# Side-chain substitutions in a minibinder against Wallemia mellicola thioredoxin

Target, thioredoxin from Wallemia mellicola: MTEIVHVKDLEQFKTLVGSSKPTIVKAEAEWCGPCKMIAPIVKKLADATPQVQFISFDVDEASDIAEALSIRSMPTFFLYKSGEKIDQFSGATPPQVQAFVKKAAELVQ

Starting design, an 80-residue minibinder: SRRRLRRAFYRIKGLSRRLKEKYGEEADVFYEVFDEEFAEMERKIESGELSEEEEREYREFLRDYYEVNRPYIEEVLREQ

Predicted complex (target, then binder):
Amino acid sequence: MTEIVHVKDLEQFKTLVGSSKPTIVKAEAEWCGPCKMIAPIVKKLADATPQVQFISFDVDEASDIAEALSIRSMPTFFLYKSGEKIDQFSGATPPQVQAFVKKAAELVQ
Amino acid sequence: SRRRLRRAFYRIKGLSRRLKEKYGEEADVFYEVFDEEFAEMERKIESGELSEEEEREYREFLRDYYEVNRPYIEEVLREQ
């Protein structure tokens, strides 16, 4: 069972995405219906993909992270490895989300 | 009203089947997660045992479902 770490702190965010383990980041908000709808799918994908780290943050709770990442729409997903952003996309379309997780898994050494 | 909810529900259910047929291998997790929720919604809509709050929640769910799948719904409808 893979836990999705909810991050509120920019320094914690920087530490987590610095991992050599590929990290998927989900930017979300409580007012975002699509964010809530896709959340259980992301959880199920996380449980199936223990080799990838999953973290999330709420743009209203962690506005410093939201500003650092230039969040313009929700949800937005980011893929990090060793502190570097590899990819991102905005949206919650199911094939895109699953493909993004697969891409992250393919980065595992 | 409940008639509009019912109409919206069956439209989305039909689209869900088409999306599952076309994209199910690419997004099987997504389309499988909501099977029970669609069944529960259908049961409550057909029985009329909906509170006003449940009716609002179902409308929001159907709207969000469409929004999440919009690019693929538009592609499916375009291919008609």
């Amino acid at each position: 069972m893979t836990e999705i770490v909810h991050v509120k702190d920019l320094e914690q965010f920087k530490t987590l995405v610095g991992s050599s383990k590929p990290t998927i980041v989900k930017a979300e908000a409580e007012w975002c219906g699509p964010c809530k709808m896709i959340a259980p799918i992301v959880k199920k994908l996380a449980d199936a993909t223990p080799q990838v780290q999953f973290i999330s943050f709420d743009v209203d709770e962690a506005s410093d992270i939201a500003e650092a990442l230039s969040i313009r729409s929700m949800p937005t997903f980011f893929l990090y490895k060793s502190g570097e952003k590899i990819d991102q996309f905005s949206g919650a379309t199911p094939p895109q989300v699953q493909a993004f997780v697969k891409k992250a898994a393919e980065l595992v050494q | 009203s409940r008639r509009r909810l019912r109409r919206a529900f069956y439209r989305i259910k039909g689209l869900s089947r088409r999306l599952k047929e076309k994209y199910g291998e690419e997004a099987d997790v997504f389309y499988e997660v909501f099977d029970e929720e669609f069944a529960e919604m259908e049961r409550k809509i057909e029985s009329g045992e909906l509170s006003e709050e449940e009716e609002r929640e179902y409308r929001e769910f159907l709207r969000d479902y469409y929004e999440v799948n919009r690019p693929y719904i538009e592609e499916v409808l375009r291919e008609q």

The target site comprised a helical stretch bearing Gly33, Pro34, Met37, Pro40, Ile41, Lys44 and Leu45, the loop residues Ala92 and Thr93, and a neighbouring helix bearing Pro94, Pro95 and Gln98. The binder covered this largely nonpolar surface with its helices 2 and 3. All structures and binding outcomes were computed predictions, not measurements. Each mutant of the binder was made from, and compared with, the best design so far.

## The surface from target Met37 to Pro95

Ala27→Tyr + Phe30→Trp greatly improved predicted binding, and both were carried forward. Tyr27 lay against target Pro94 and Pro95, as alanine had. Trp30 retained target Met37, Ile41 and Pro94 but lost Ile38, while binder Glu32 gained contact with target Lys44. Broader rings probably covered the nonpolar surface more fully, although their contributions were not separated.

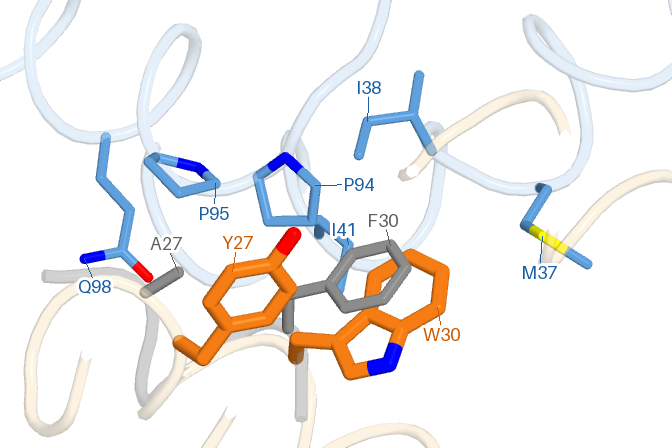
Phe30→Trp and Ala27→Tyr near target Met37, Ile41, Pro94 and Pro95, with old side chains gray, new ones orange and target residues blue. These views use one predicted model apiece and draw its polar contacts as dashes; a bond that most other predictions lack is treated as absent in the text.

Trp30→Phe + Asp64→Asn left predicted binding essentially unchanged and was not adopted. Phe30 still met target Ile41 and Pro94 but not Met37, and Asn64 touched target Gly33 and Met37 as aspartate had. The smaller ring seemed adequate, hinting that Tyr27 mattered in the earlier gain.

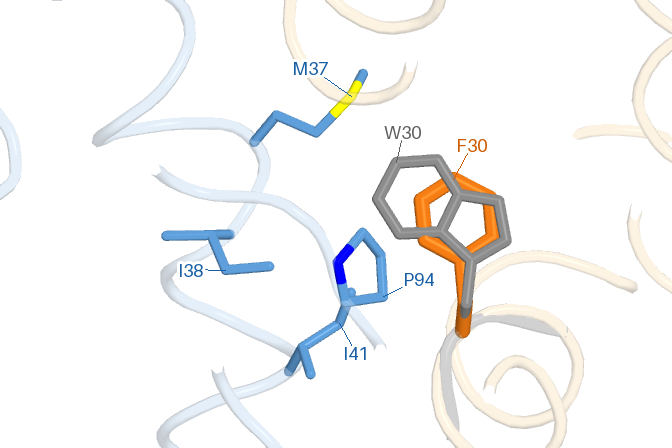
Trp30→Phe near target Met37, Ile38, Ile41 and Pro94.

Phe34→Tyr + Tyr65→Phe + Tyr72→Leu + Val76→Ile gave a better predicted binder, which became the best design so far. Tyr34 kept its contacts with target Met37 and Ile41 and added a hydrogen bond to the Met37 backbone, a plausible but unisolated source of the gain. Phe65 only grazed target Met37, Leu72 took over the contacts with target Thr93 and Pro95, and Ile76 made no lasting contact.

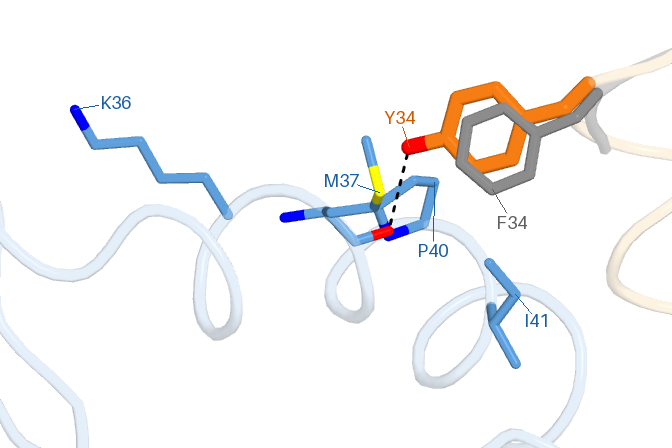
Phe34→Tyr near target Lys36, Met37, Pro40 and Ile41.

Predicted binding fell sharply with Tyr27→Leu + Trp30→Ile, which was discarded. Leu27 held only target Pro95, and Ile30 lost target Met37 and Pro94, touching Ile41 and Gln98 instead. Binder Val29 also lost target Ile41 and Lys44. Branched aliphatic groups apparently could not replace both flat rings.

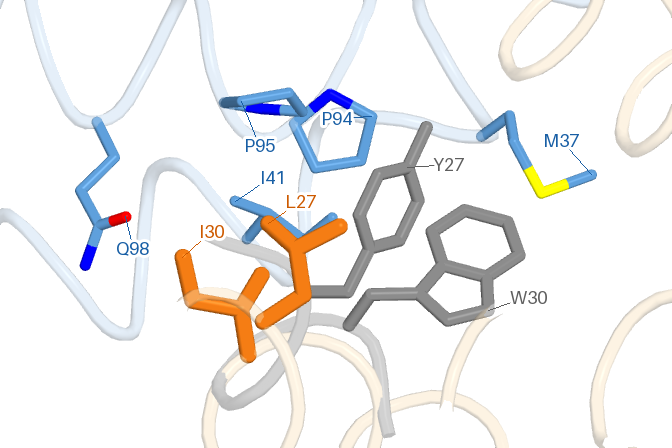
Trp30→Ile and Tyr27→Leu near target Met37, Ile41, Pro94, Pro95 and Gln98.

## The edges of the site

Glu26→Asn + Asp28→Glu + Asp64→His + Val68→Ile produced a much poorer predicted binder and was rejected. Asn26 and His64 preserved the old contacts, while Glu28 lost a marginal one with target Gln98. Ile68 kept target Met37 and Ala92 but lost Pro34, and binder Pro71 left target Thr93. The bulkier residues at 64 and 68 may have shifted helix 3.

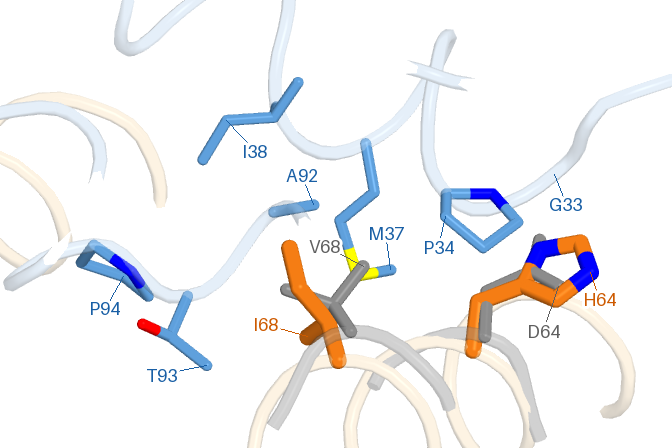
Val68→Ile and Asp64→His near target Gly33, Pro34, Met37, Ala92 and Thr93.

Glu26→Asp + Glu32→Lys greatly reduced predicted binding and was dropped. The binder could no longer be placed reliably, so the new contacts were unknown. Previously, Glu26 had touched target Pro95 and Glu32 had formed a salt bridge with target Lys44. The charge reversal plausibly turned that attraction into repulsion, though shortening residue 26 may also have contributed.

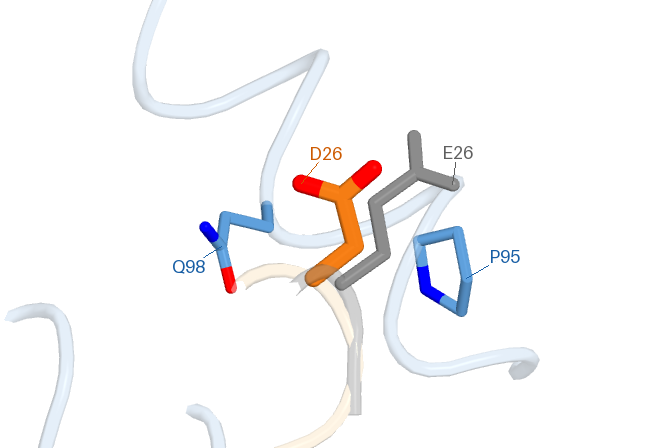
Glu26→Asp near target Pro95 and Gln98.

Val29→Trp + Leu72→Gln was a far poorer predicted binder, with an uncertain orientation, and was not kept. Val29 had rested against target Ile41 and Lys44, where an indole may have been too large. Glutamine put a polar amide where Leu72 had covered target Thr93 and Pro95. Either could have unsettled the interface.

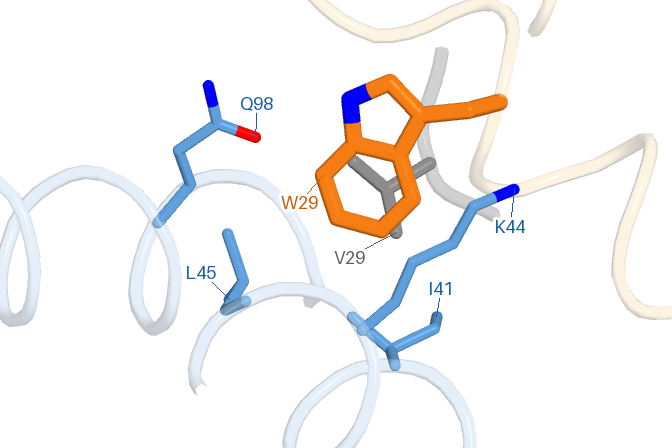
Val29→Trp near target Ile41, Lys44, Leu45 and Gln98.

## Contacts around target Met37 and Ile41

With Tyr27→Leu + Asp64→Glu, predicted binding was strongly reduced, and the mutant was set aside. Leu27 still reached target Pro94 and Pro95, but Glu64 kept only target Gly33. Binder Trp30 lost target Met37, and binder Val29 lost target Ile41. Both Leu27 mutants thus lost these contacts, suggesting that the tyrosine helped seat helix 2, although neither tested it alone.

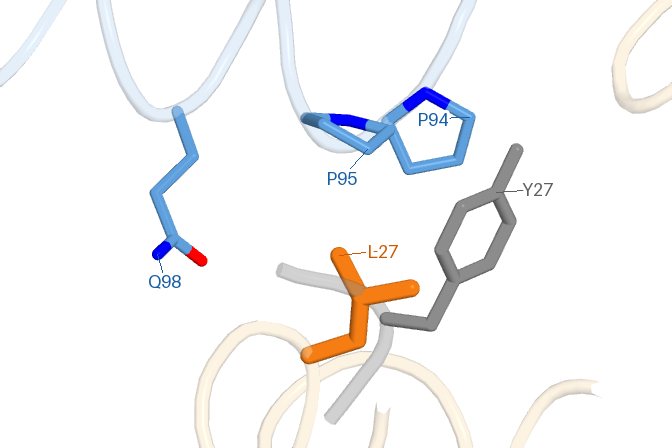
Tyr27→Leu near target Pro94, Pro95 and Gln98.

Asp28→Leu + Trp30→Tyr + Tyr34→Trp + Asp64→Val also caused a large drop in predicted binding and was rejected. Tyr30 exchanged target Met37 and Pro94 for Leu45 while keeping Ile41, and binder Tyr27 slipped off target Pro94. Trp34 preserved the backbone hydrogen bond, Val64 added target Pro34, and Leu28 made no stable contact. Helix 2 appeared to have shifted, so an aromatic residue at 30 was evidently no guarantee of fit.

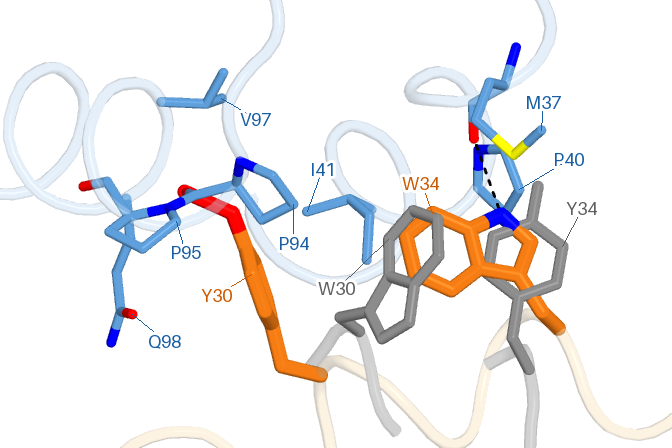
Trp30→Tyr and Tyr34→Trp near target Met37, Pro40, Ile41 and Pro94.

Val29→Ile + Glu37→Phe improved predicted binding and became the best design so far. Ile29 kept target Ile41 and Lys44 and extended to Leu45, so one extra carbon may have filled this nonpolar corner better. Binder Glu26 gained a backbone hydrogen bond to target Gln98, while binder Tyr34 lost target Ile41. Binder residue 37 had no steady contact before or after, though an indirect effect remained possible.

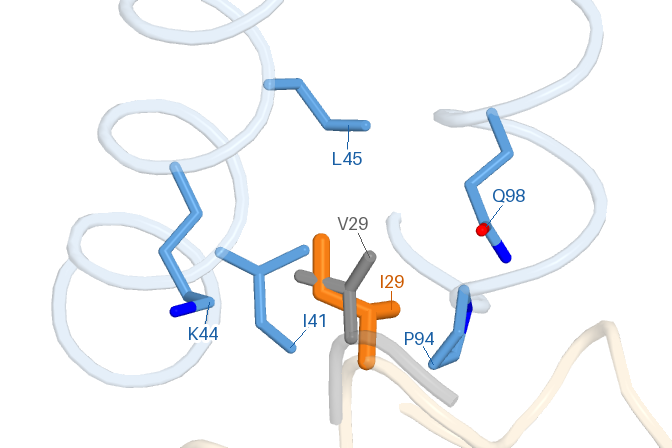
Val29→Ile near target Ile41, Lys44 and Leu45.

## The two binder helices

Tyr27→Asn + Glu32→Ser + Phe61→Val + Asp64→Val reduced predicted binding severely and was discarded. No dependable binding arrangement emerged. The substitutions removed the ring against target Pro94 and Pro95 and the charge paired with target Lys44, and altered two residues touching target Met37. The loss could not be assigned among them.

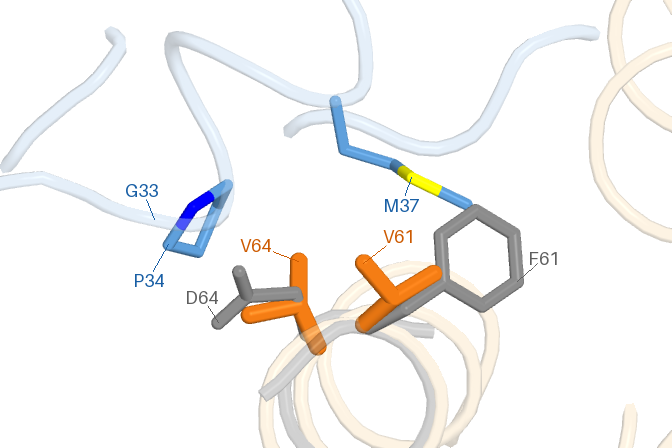
Asp64→Val and Phe61→Val near target Gly33, Pro34 and Met37.

A much poorer predicted binder resulted from Glu26→Leu + Ile29→Val + Phe65→Gln + Leu72→Phe, and it was not retained. Leu26 stayed against target Pro95 but lacked the backbone hydrogen bond to Gln98, and Val29 fell short of target Leu45. Gln65 still touched target Met37, and Phe72 still met Thr93 and Pro95. The losses reversed the contacts gained with Ile29, but did not clearly account for so large a drop.

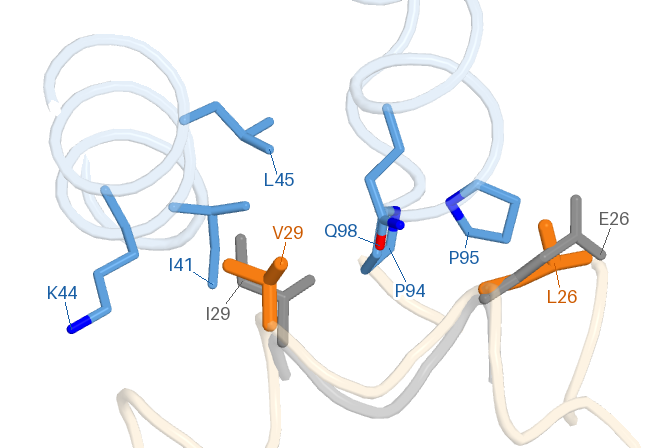
Ile29→Val and Glu26→Leu near target Ile41, Lys44, Leu45, Pro95 and Gln98.

Glu26→Met + Glu32→Asp + Phe61→Tyr + Asp64→Glu reduced predicted binding and was not adopted. Met26, Tyr61 and Glu64 kept their predecessors' contacts. Asp32 touched target Lys44 without forming the salt bridge, perhaps because it was too short. Binder Val33 also lost target Lys44, and binder Phe65 lost target Met37.

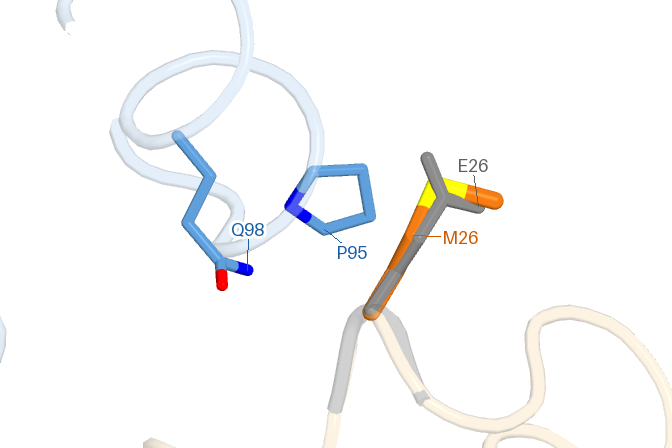
Glu26→Met near target Pro95 and Gln98.

## Helix 3 and target Gly33

Predicted binding was greatly reduced by Asp64→Ala + Pro71→Glu, which was rejected. Ala64 kept target Met37 but lost Gly33, Glu71 gave up the proline's contact with target Thr93, and binder Tyr34 lost target Pro40. Replacing the proline may also have altered the shape of helix 3.

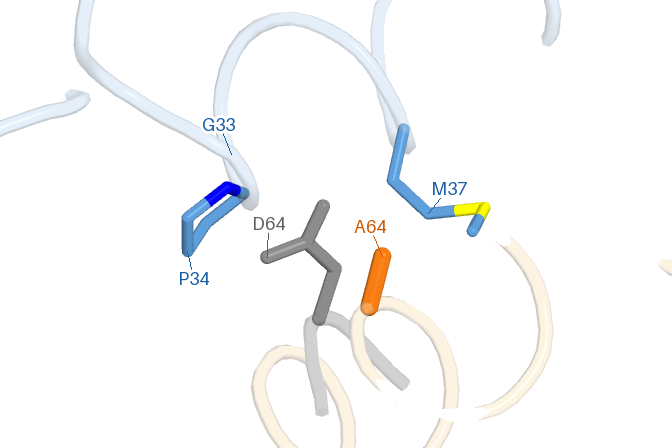
Asp64→Ala near target Gly33, Pro34 and Met37.

Glu25→Asp + Asp64→Ala gave a poorer predicted binder and was dropped. Binder residue 25 had no steady contact in either form, and Ala64 touched both target Gly33 and Met37, so the contacts did not explain the result. The milder loss suggested that Pro71→Glu had added to the preceding one.

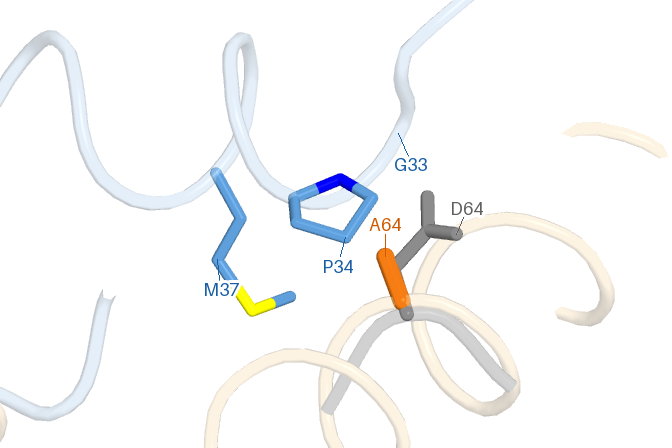
Asp64→Ala beside target Gly33, Pro34 and Met37.

Arg59→Phe + Asp64→Ala likewise reduced predicted binding and was not kept. Neither residue at binder position 59 engaged the target, and Ala64 again retained target Gly33 and Met37. Alanine was the common factor in these losses, suggesting that aspartate's shape or polarity mattered, although the substitution was never tested alone.

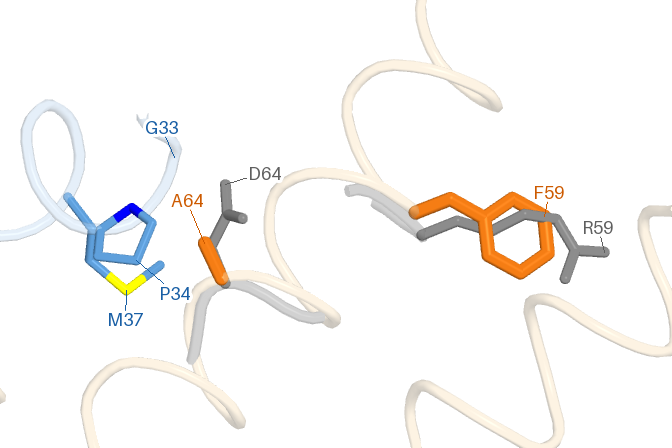
Asp64→Ala and Arg59→Phe, shown with target Gly33, Pro34 and Met37.

## The complete interface

The best design overall carried Ala27→Tyr + Val29→Ile + Phe30→Trp + Phe34→Tyr + Glu37→Phe + Tyr65→Phe + Tyr72→Leu + Val76→Ile. It was a far better predicted binder than the starting design, and its interface was modelled with confidence.

Final design: SRRRLRRAFYRIKGLSRRLKEKYGEEYDIWYEVYDEFFAEMERKIESGELSEEEEREYREFLRDFYEVNRPLIEEILREQ

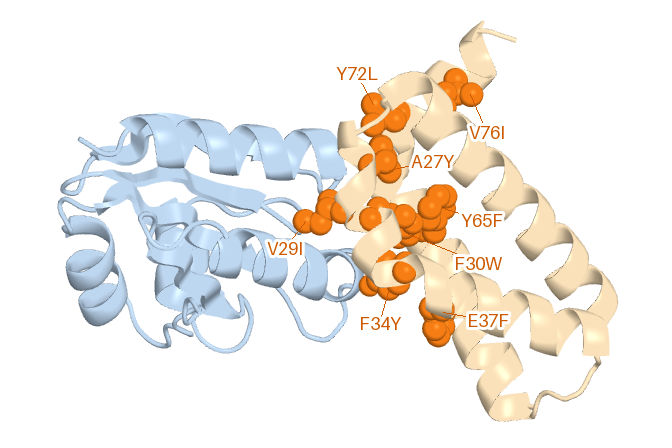
The final complex, with the target pale blue, the binder pale orange and side chains that differ from the start as orange spheres.

On helix 2, the predictions favored Tyr27 against target Pro94 and Pro95, and tryptophan or possibly phenylalanine at 30 against target Ile41 and Pro94. They also favored the medium-sized Ile29 reaching target Leu45. Polar interactions framed this core: binder Tyr34 bonded to the target Met37 backbone, binder Glu32 paired with target Lys44, and the binder Glu26 backbone bonded to target Gln98.

On helix 3, the favored design placed Phe61, Phe65 and Val68 around target Met37, with Pro71 and Leu72 against target Thr93. Binder position 64, beside target Gly33, appeared to suit a small polar residue, aspartate or asparagine.

Because every substitution was tested in combination, these preferences remained inferences. The predictions argued against removing the rings at binder positions 27 and 30, placing tryptophan at 29, shortening or reversing the acidic side chain at 32, replacing Pro71 with glutamate, and using nonpolar or longer residues at 64.